Mutations in a minibinder against ThiS

The target was the thiamine biosynthesis protein ThiS from Kocuria.

Target sequence: MTTDPTTTPPAPSPGPGTSSTPTATVNGSPVPVREGLTLRDMVSELTGRELTARGTSADGAPLGIAVAVDDAVVPRSLWATTPVTAGQGVEIVTAVQGG

Starting binder: SMLRRITRAFDEPGMRERFIELYMEWGGDESPARRRRALRLYDALSRPLHLGLASLYRFGNDYVVRIPRRRSTFYLVFEEIGGELDLTEVVEIR

Folding the sequences together gives this model.
Amino acid sequence: MTTDPTTTPPAPSPGPGTSSTPTATVNGSPVPVREGLTLRDMVSELTGRELTARGTSADGAPLGIAVAVDDAVVPRSLWATTPVTAGQGVEIVTAVQGG
Amino acid sequence: SMLRRITRAFDEPGMRERFIELYMEWGGDESPARRRRALRLYDALSRPLHLGLASLYRFGNDYVVRIPRRRSTFYLVFEEIGGELDLTEVVEIR
């Protein structure tokens, strides 16, 4: 679908096709990146689960989630200190249990 | 090389049981069938490691080994503490 707006908003914008809101791609979808966002924050928000500083579930149950950035799995122990930055491709992978 | 060090660590006594523990944790299923699969996977992943058919990624003191297979890709996460390499995660992505 091609759309050519007849007018450009008068608000200042950085270059064509961009906004001042940084985004990353999570499982193929654009997601806003806020300052200080970490992989742990992102996983916690996805699952609704409270995570330890080591990336494990606070309740001790198996988590069954992995995060890959640019085709490399990021160790769970580093999620709390790994920022999500604009332009990153992030894949969140869940283990499938019986079902 | 670091991949060679990792391969030696993967062969050390006790690593088989560590691998099984982490693979069961990844899936959350403690069934005997899953345990038998974990044993087979430990043996099957050893060969590509010894042949250097794996990708290595470094994250500080963590090393991630990516081993592609026909129907899935495995990631092994090793943490280096005091010159020793410990397996800390096993991930299977289909």

Every structure and binding effect described here was predicted by a model, and none was measured in an experiment.

1. The first step paired Y75P with E79D on the binder's third strand. Tyr75 had rested on target Val73 and hydrogen-bonded to the backbone of target Asp71, while Glu79 formed a salt bridge with target Arg54. Predicted binding was much weaker, and no reliable complex emerged. Proline may have disrupted the strand, though the two effects could not be separated.

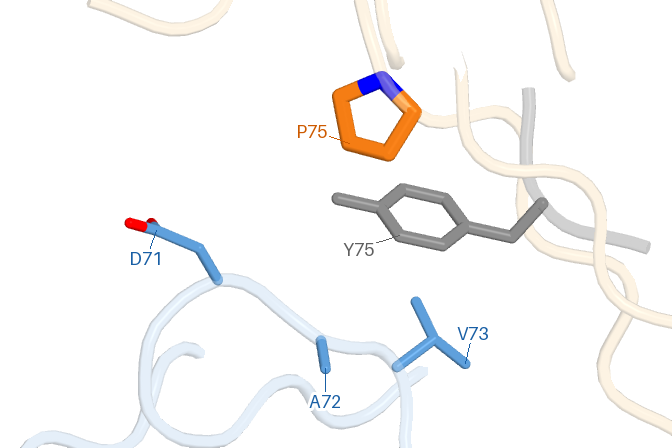
Y75P overlaid on the earlier pose near target Asp71 and Val73, with the old side chain gray, the new one orange and target residues blue. The close-ups each come from a single predicted structure, whose polar contacts are dashed; only those that persist from model to model count as bonds in the text.

2. W26F changed the tryptophan on the binder's second helix, which lay across target Gly64, Ile65, Ala66, Thr94 and Ala95. The mutation was predicted to impair binding severely. The model could not place the binder with confidence, suggesting that a single ring was too small for this broad patch.

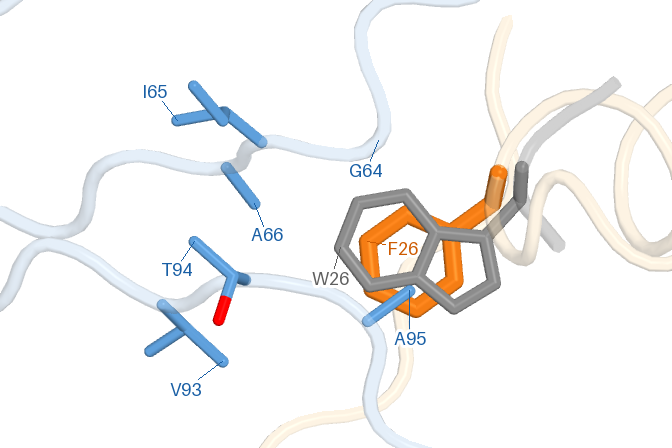
W26F beside target Gly64, Ile65, Ala66, Thr94 and Ala95.

3. On the binder's fourth strand, E89D shortened a glutamate that held target Arg76 through packing, a salt bridge and a hydrogen bond to its backbone. Predicted affinity was lower. Aspartate kept only the salt bridge, probably because it lacked the reach for the rest.

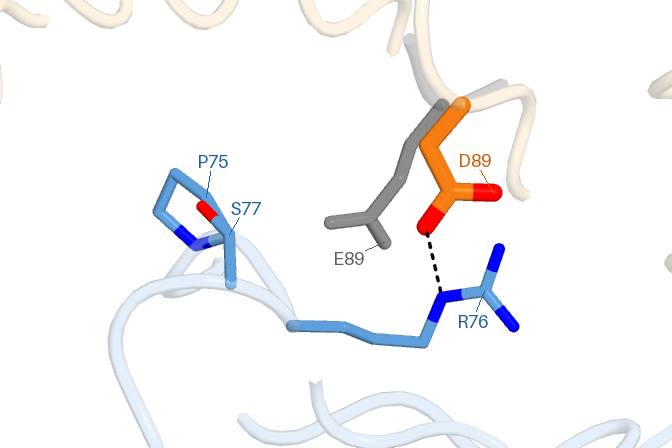
E89D near target Pro75, Arg76 and Ser77.

4. Next, V64M lengthened a side chain on the binder's second strand that sat against target Pro75. Predicted binding was reduced. Methionine reached target Val73 as well, but binder Tyr57, Phe59 and Asp62 lost their packing against target Ala72, Val74 and Pro75, respectively. The longer chain seemed to crowd its neighbours.

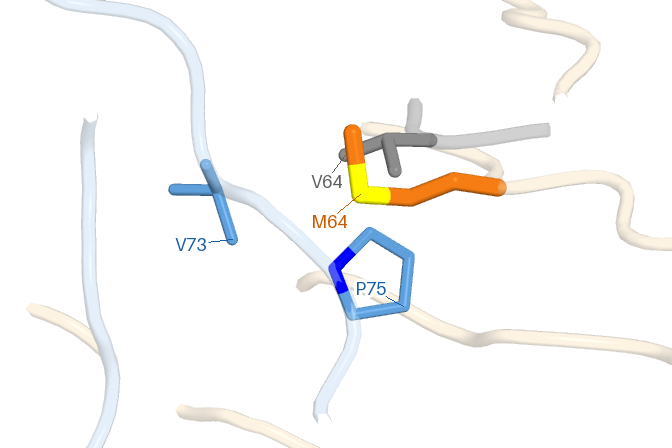
V64M with target Val73 and Pro75.

5. I93L moved the branch point of a side chain on the binder's fourth strand that touched target Val93. By the model, this variant was less likely to bind. Leucine met the same valine, so the contacts did not explain the loss.

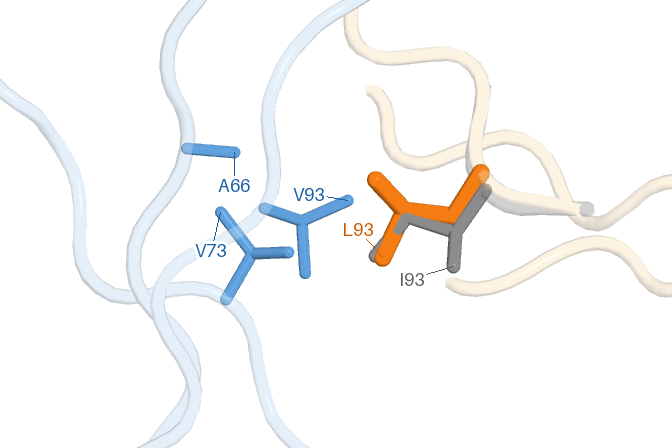
I93L alongside target Ala66, Val73 and Val93.

6. W26M and F59I replaced two binder aromatics: the tryptophan over the patch around target Ile65, and a first-strand phenylalanine against target Val74, Pro75 and Leu78. Predicted affinity was far lower, with no dependable binding arrangement. Losing either broad surface could have been responsible.

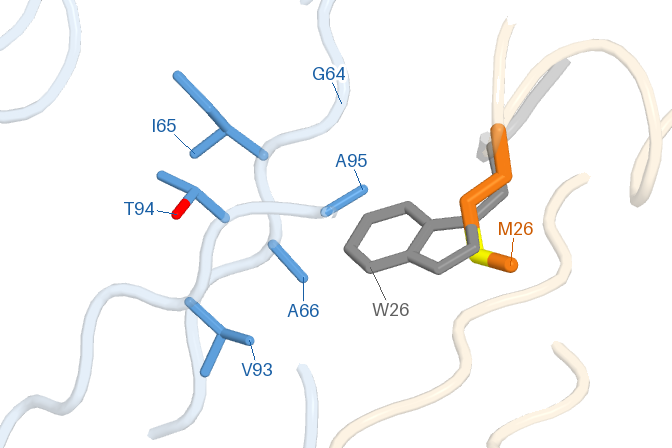
W26M overlaid on the earlier pose, near target Gly64, Ile65, Ala66 and Ala95.

7. Y75K put lysine in place of the binder tyrosine that contacted target Asp71 and Val73. Predicted binding was greatly reduced, and the binder's placement became uncertain. A flexible, charged chain was presumably a poor substitute for the ring lying on the valine.

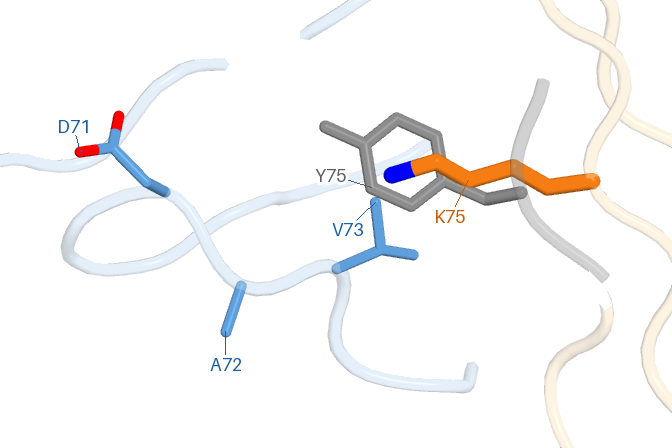
Y75K beside target Asp71, Ala72 and Val73.

8. E89Q removed the charge from the binder glutamate paired with target Arg76, while preserving its length. This was predicted to impair binding. Glutamine retained the packing and the backbone hydrogen bond, which pointed to the missing salt bridge as the cost in this design.

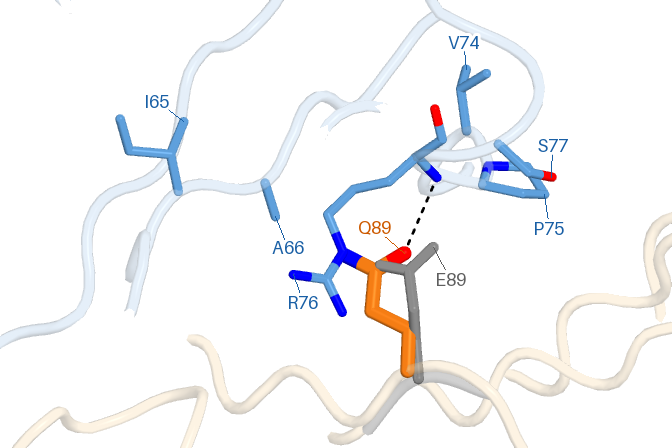
E89Q near target Pro75, Arg76 and Ser77.

9. This step combined W26F, over the patch around target Ile65, with Y75I, where binder Tyr75 met target Asp71 and Val73. The model judged the pair far less likely to bind and found no convincing complex. W26F had already done as much alone, so the effect of isoleucine remained unknown.

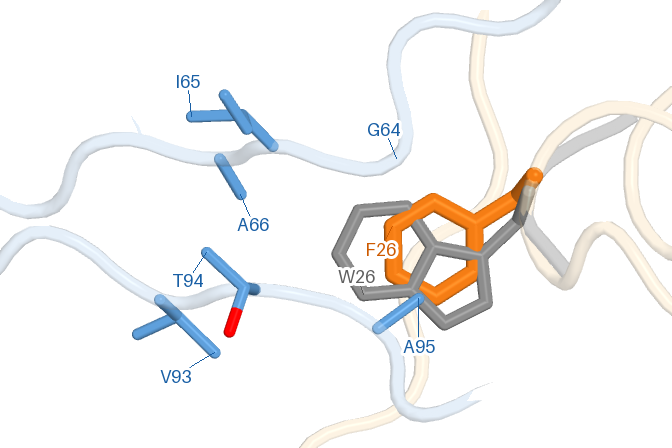
W26F overlaid on the earlier pose, by target Ile65, Ala66, Thr94 and Ala95.

10. F59W enlarged the ring on the binder's first strand that covered target Val74, Pro75 and Leu78. Predicted binding was stronger, and the variant replaced the starting design as the incumbent. Tryptophan kept those partners, and binder Tyr57 gained a hydrogen bond to the backbone of target Val73. The larger ring may have seated the strand more snugly on this nonpolar surface.

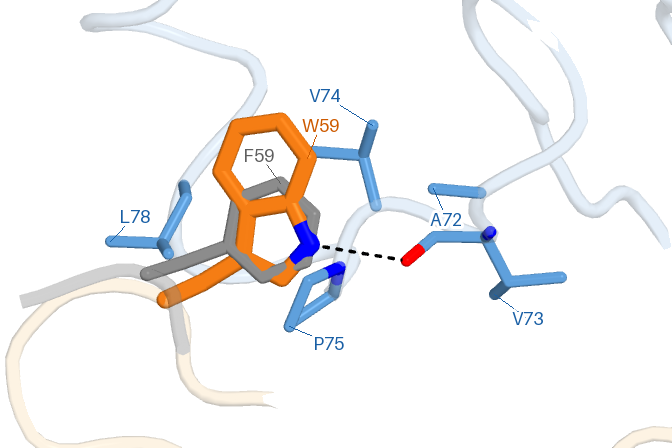
F59W against target Val74, Pro75 and Leu78.

11. With Trp59 in the binder, V91I added a carbon to the fourth-strand side chain facing target Ala66. Predicted affinity was higher, and the mutation was carried forward. Isoleucine touched the same alanine, while binder Glu89 lost its salt bridge to target Arg76. Better filling of the space beside the small alanine may have outweighed that loss.

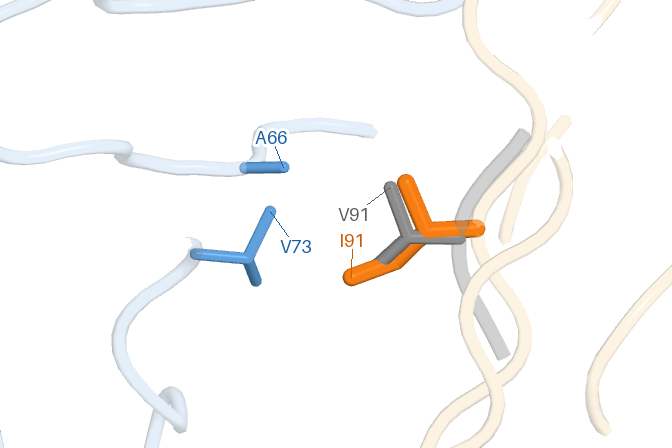
V91I near target Ala66 and Val73.

12. G27H and Y57R came together. Gly27, on the binder's second helix, had only grazed target Ala95 and Gln97; binder Tyr57 had leaned on target Ala72 and hydrogen-bonded to the backbone of target Val73. The pair was predicted to improve binding, and both joined the incumbent. His27 brushed the target's Ala95, and Arg57 kept the Ala72 contact without the hydrogen bond. Binder Trp59 and Val64 gained packing on target Val73, perhaps reflecting a closer fit, but neither mutation could be credited alone.

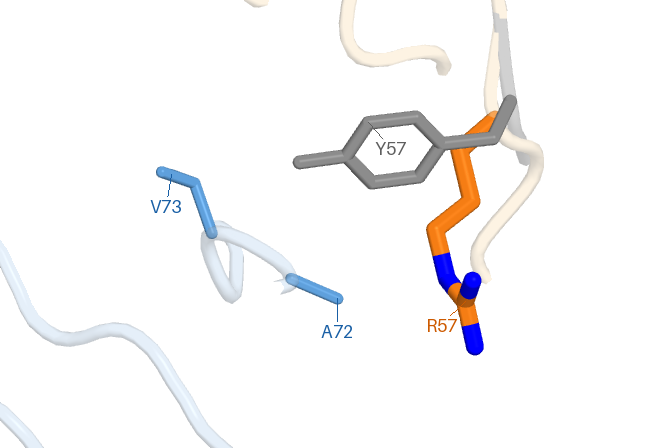
Y57R beside target Ala72 and Val73.

13. E25L and Y75R altered the binder's second helix and third strand. Glu25 had touched target Pro62 and formed a salt bridge with target Arg76, while Tyr75 by now contacted only target Val73. Predicted binding was weaker. Both replacements kept their packing, but the bridge disappeared, although binder Glu89 regained its own. Either the lost charge or the lost ring might have mattered.

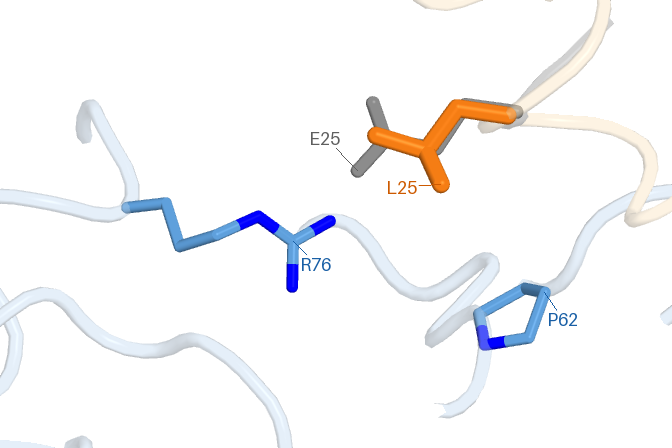
E25L with target Pro62 and Arg76.

14. I91L exchanged the binder isoleucine on target Ala66 for its isomer. Predicted binding was essentially unchanged, and the incumbent stayed. Leucine made the same contact, suggesting that size counted for more than branching here.

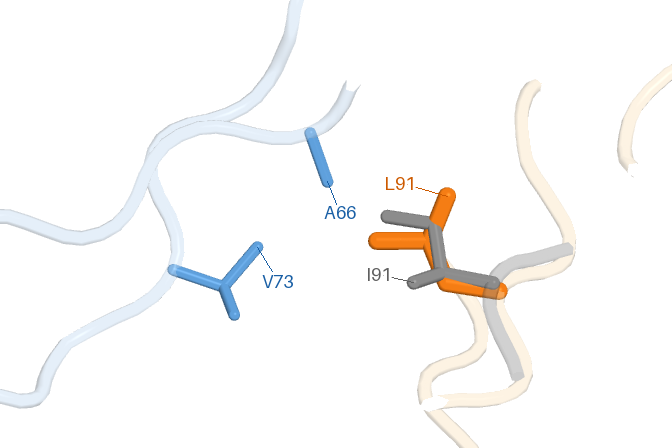
I91L near target Ala66 and Val73.

15. E89Q and I93A changed the binder's fourth strand, where Glu89 lay against target Arg76 and hydrogen-bonded to its backbone, and Ile93 met target Val93. Predicted affinity was about the same, and neither was kept. Glutamine preserved both interactions and, unlike in step 8, there was no salt bridge to lose. Alanine scarcely reached target Val93, but binder Trp26 picked up that contact, possibly compensating.

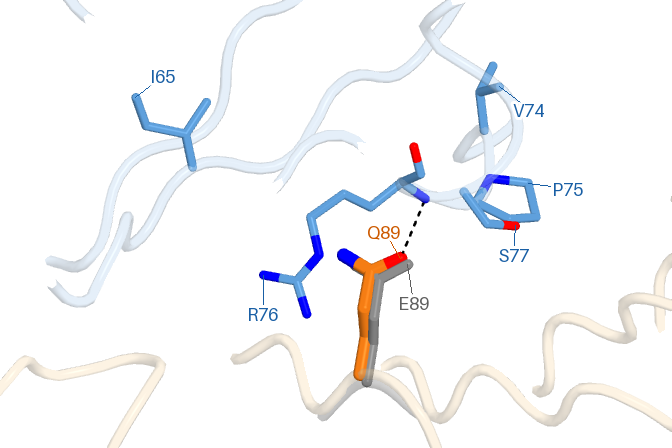
E89Q alongside target Pro75, Arg76 and Ser77.

16. L51A trimmed a leucine on the binder's third helix that had no consistent contact with the target. The model saw no clear change in binding, so the incumbent remained. Alanine also stayed out of the interface, which probably explained the indifference.

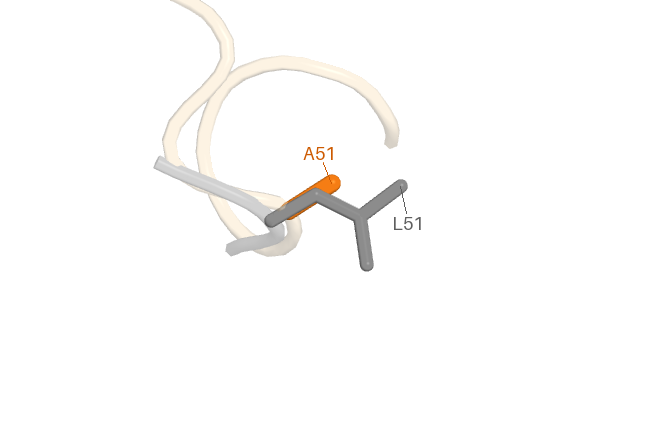
L51A, with no target residue close enough to be drawn.

17. R57W and E89F placed aromatics where binder Arg57 touched target Ala72 and binder Glu89 engaged target Arg76. Predicted binding was far weaker, and the model settled on no trustworthy complex. Phenylalanine could not supply the glutamate's hydrogen bond, and either ring might have been too bulky, but the step did not distinguish these causes.

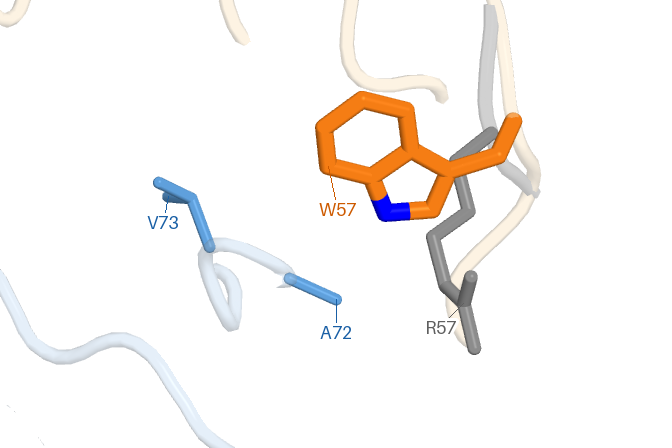
R57W overlaid on the earlier pose, near target Ala72 and Val73.

18. W26M, this time alone, replaced the binder tryptophan spanning target Gly64, Ile65, Ala66, Thr94 and Ala95. Predicted affinity was much lower. Methionine missed target Ala66 and Thr94, and binder Trp59 lost a hydrogen bond to the backbone of target Val73, although binder Glu89 recovered its salt bridge. The patch again appeared to need the full breadth of tryptophan.

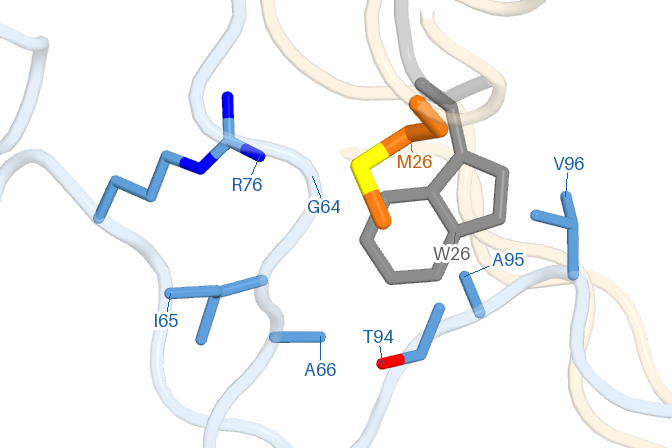
W26M beside target Gly64, Ile65, Ala66, Thr94 and Ala95.

The best design overall was the incumbent from step 12, carrying G27H, Y57R, F59W and V91I. Its predicted binding was much stronger than that of the starting design, and its interface was modelled with confidence.

Final binder: SMLRRITRAFDEPGMRERFIELYMEWHGDESPARRRRALRLYDALSRPLHLGLASLRRWGNDYVVRIPRRRSTFYLVFEEIGGELDLTEVIEIR

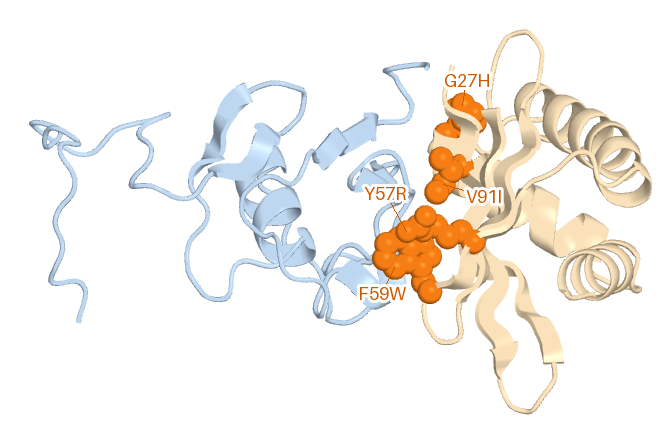
The final complex, with the target pale blue, the binder pale orange and the side chains that differ from the start as orange spheres.

Above all, the predictions favored two large aromatic anchors on the binder. Trp26 covered target Gly64 to Ala66 along with Thr94 and Ala95, while Trp59 covered target Ala72 to Pro75 and Leu78. Around them, the model preferred tyrosine at binder position 75 against target Val73, a compact valine at binder position 64 against target Pro75, and isoleucine or leucine at binder position 91 against target Ala66. Binder His27 and Arg57 were favored as a pair.

Polar contacts completed the modelled interface. Binder Glu25 and Glu79 paired with target Arg76 and Arg54, and binder Asp62 hydrogen-bonded to target Ser77, though none was tested alone. Binder position 89 suited a polar side chain long enough to reach the backbone of target Arg76, with charge seeming to matter only when it formed a salt bridge.

On the binder, the predictions argued against shrinking Trp26, replacing Tyr75 with lysine, shortening Glu89, or placing methionine at 64 or leucine at 93. They favored added bulk where it appeared to fill nonpolar space without disturbing the neighbouring packing.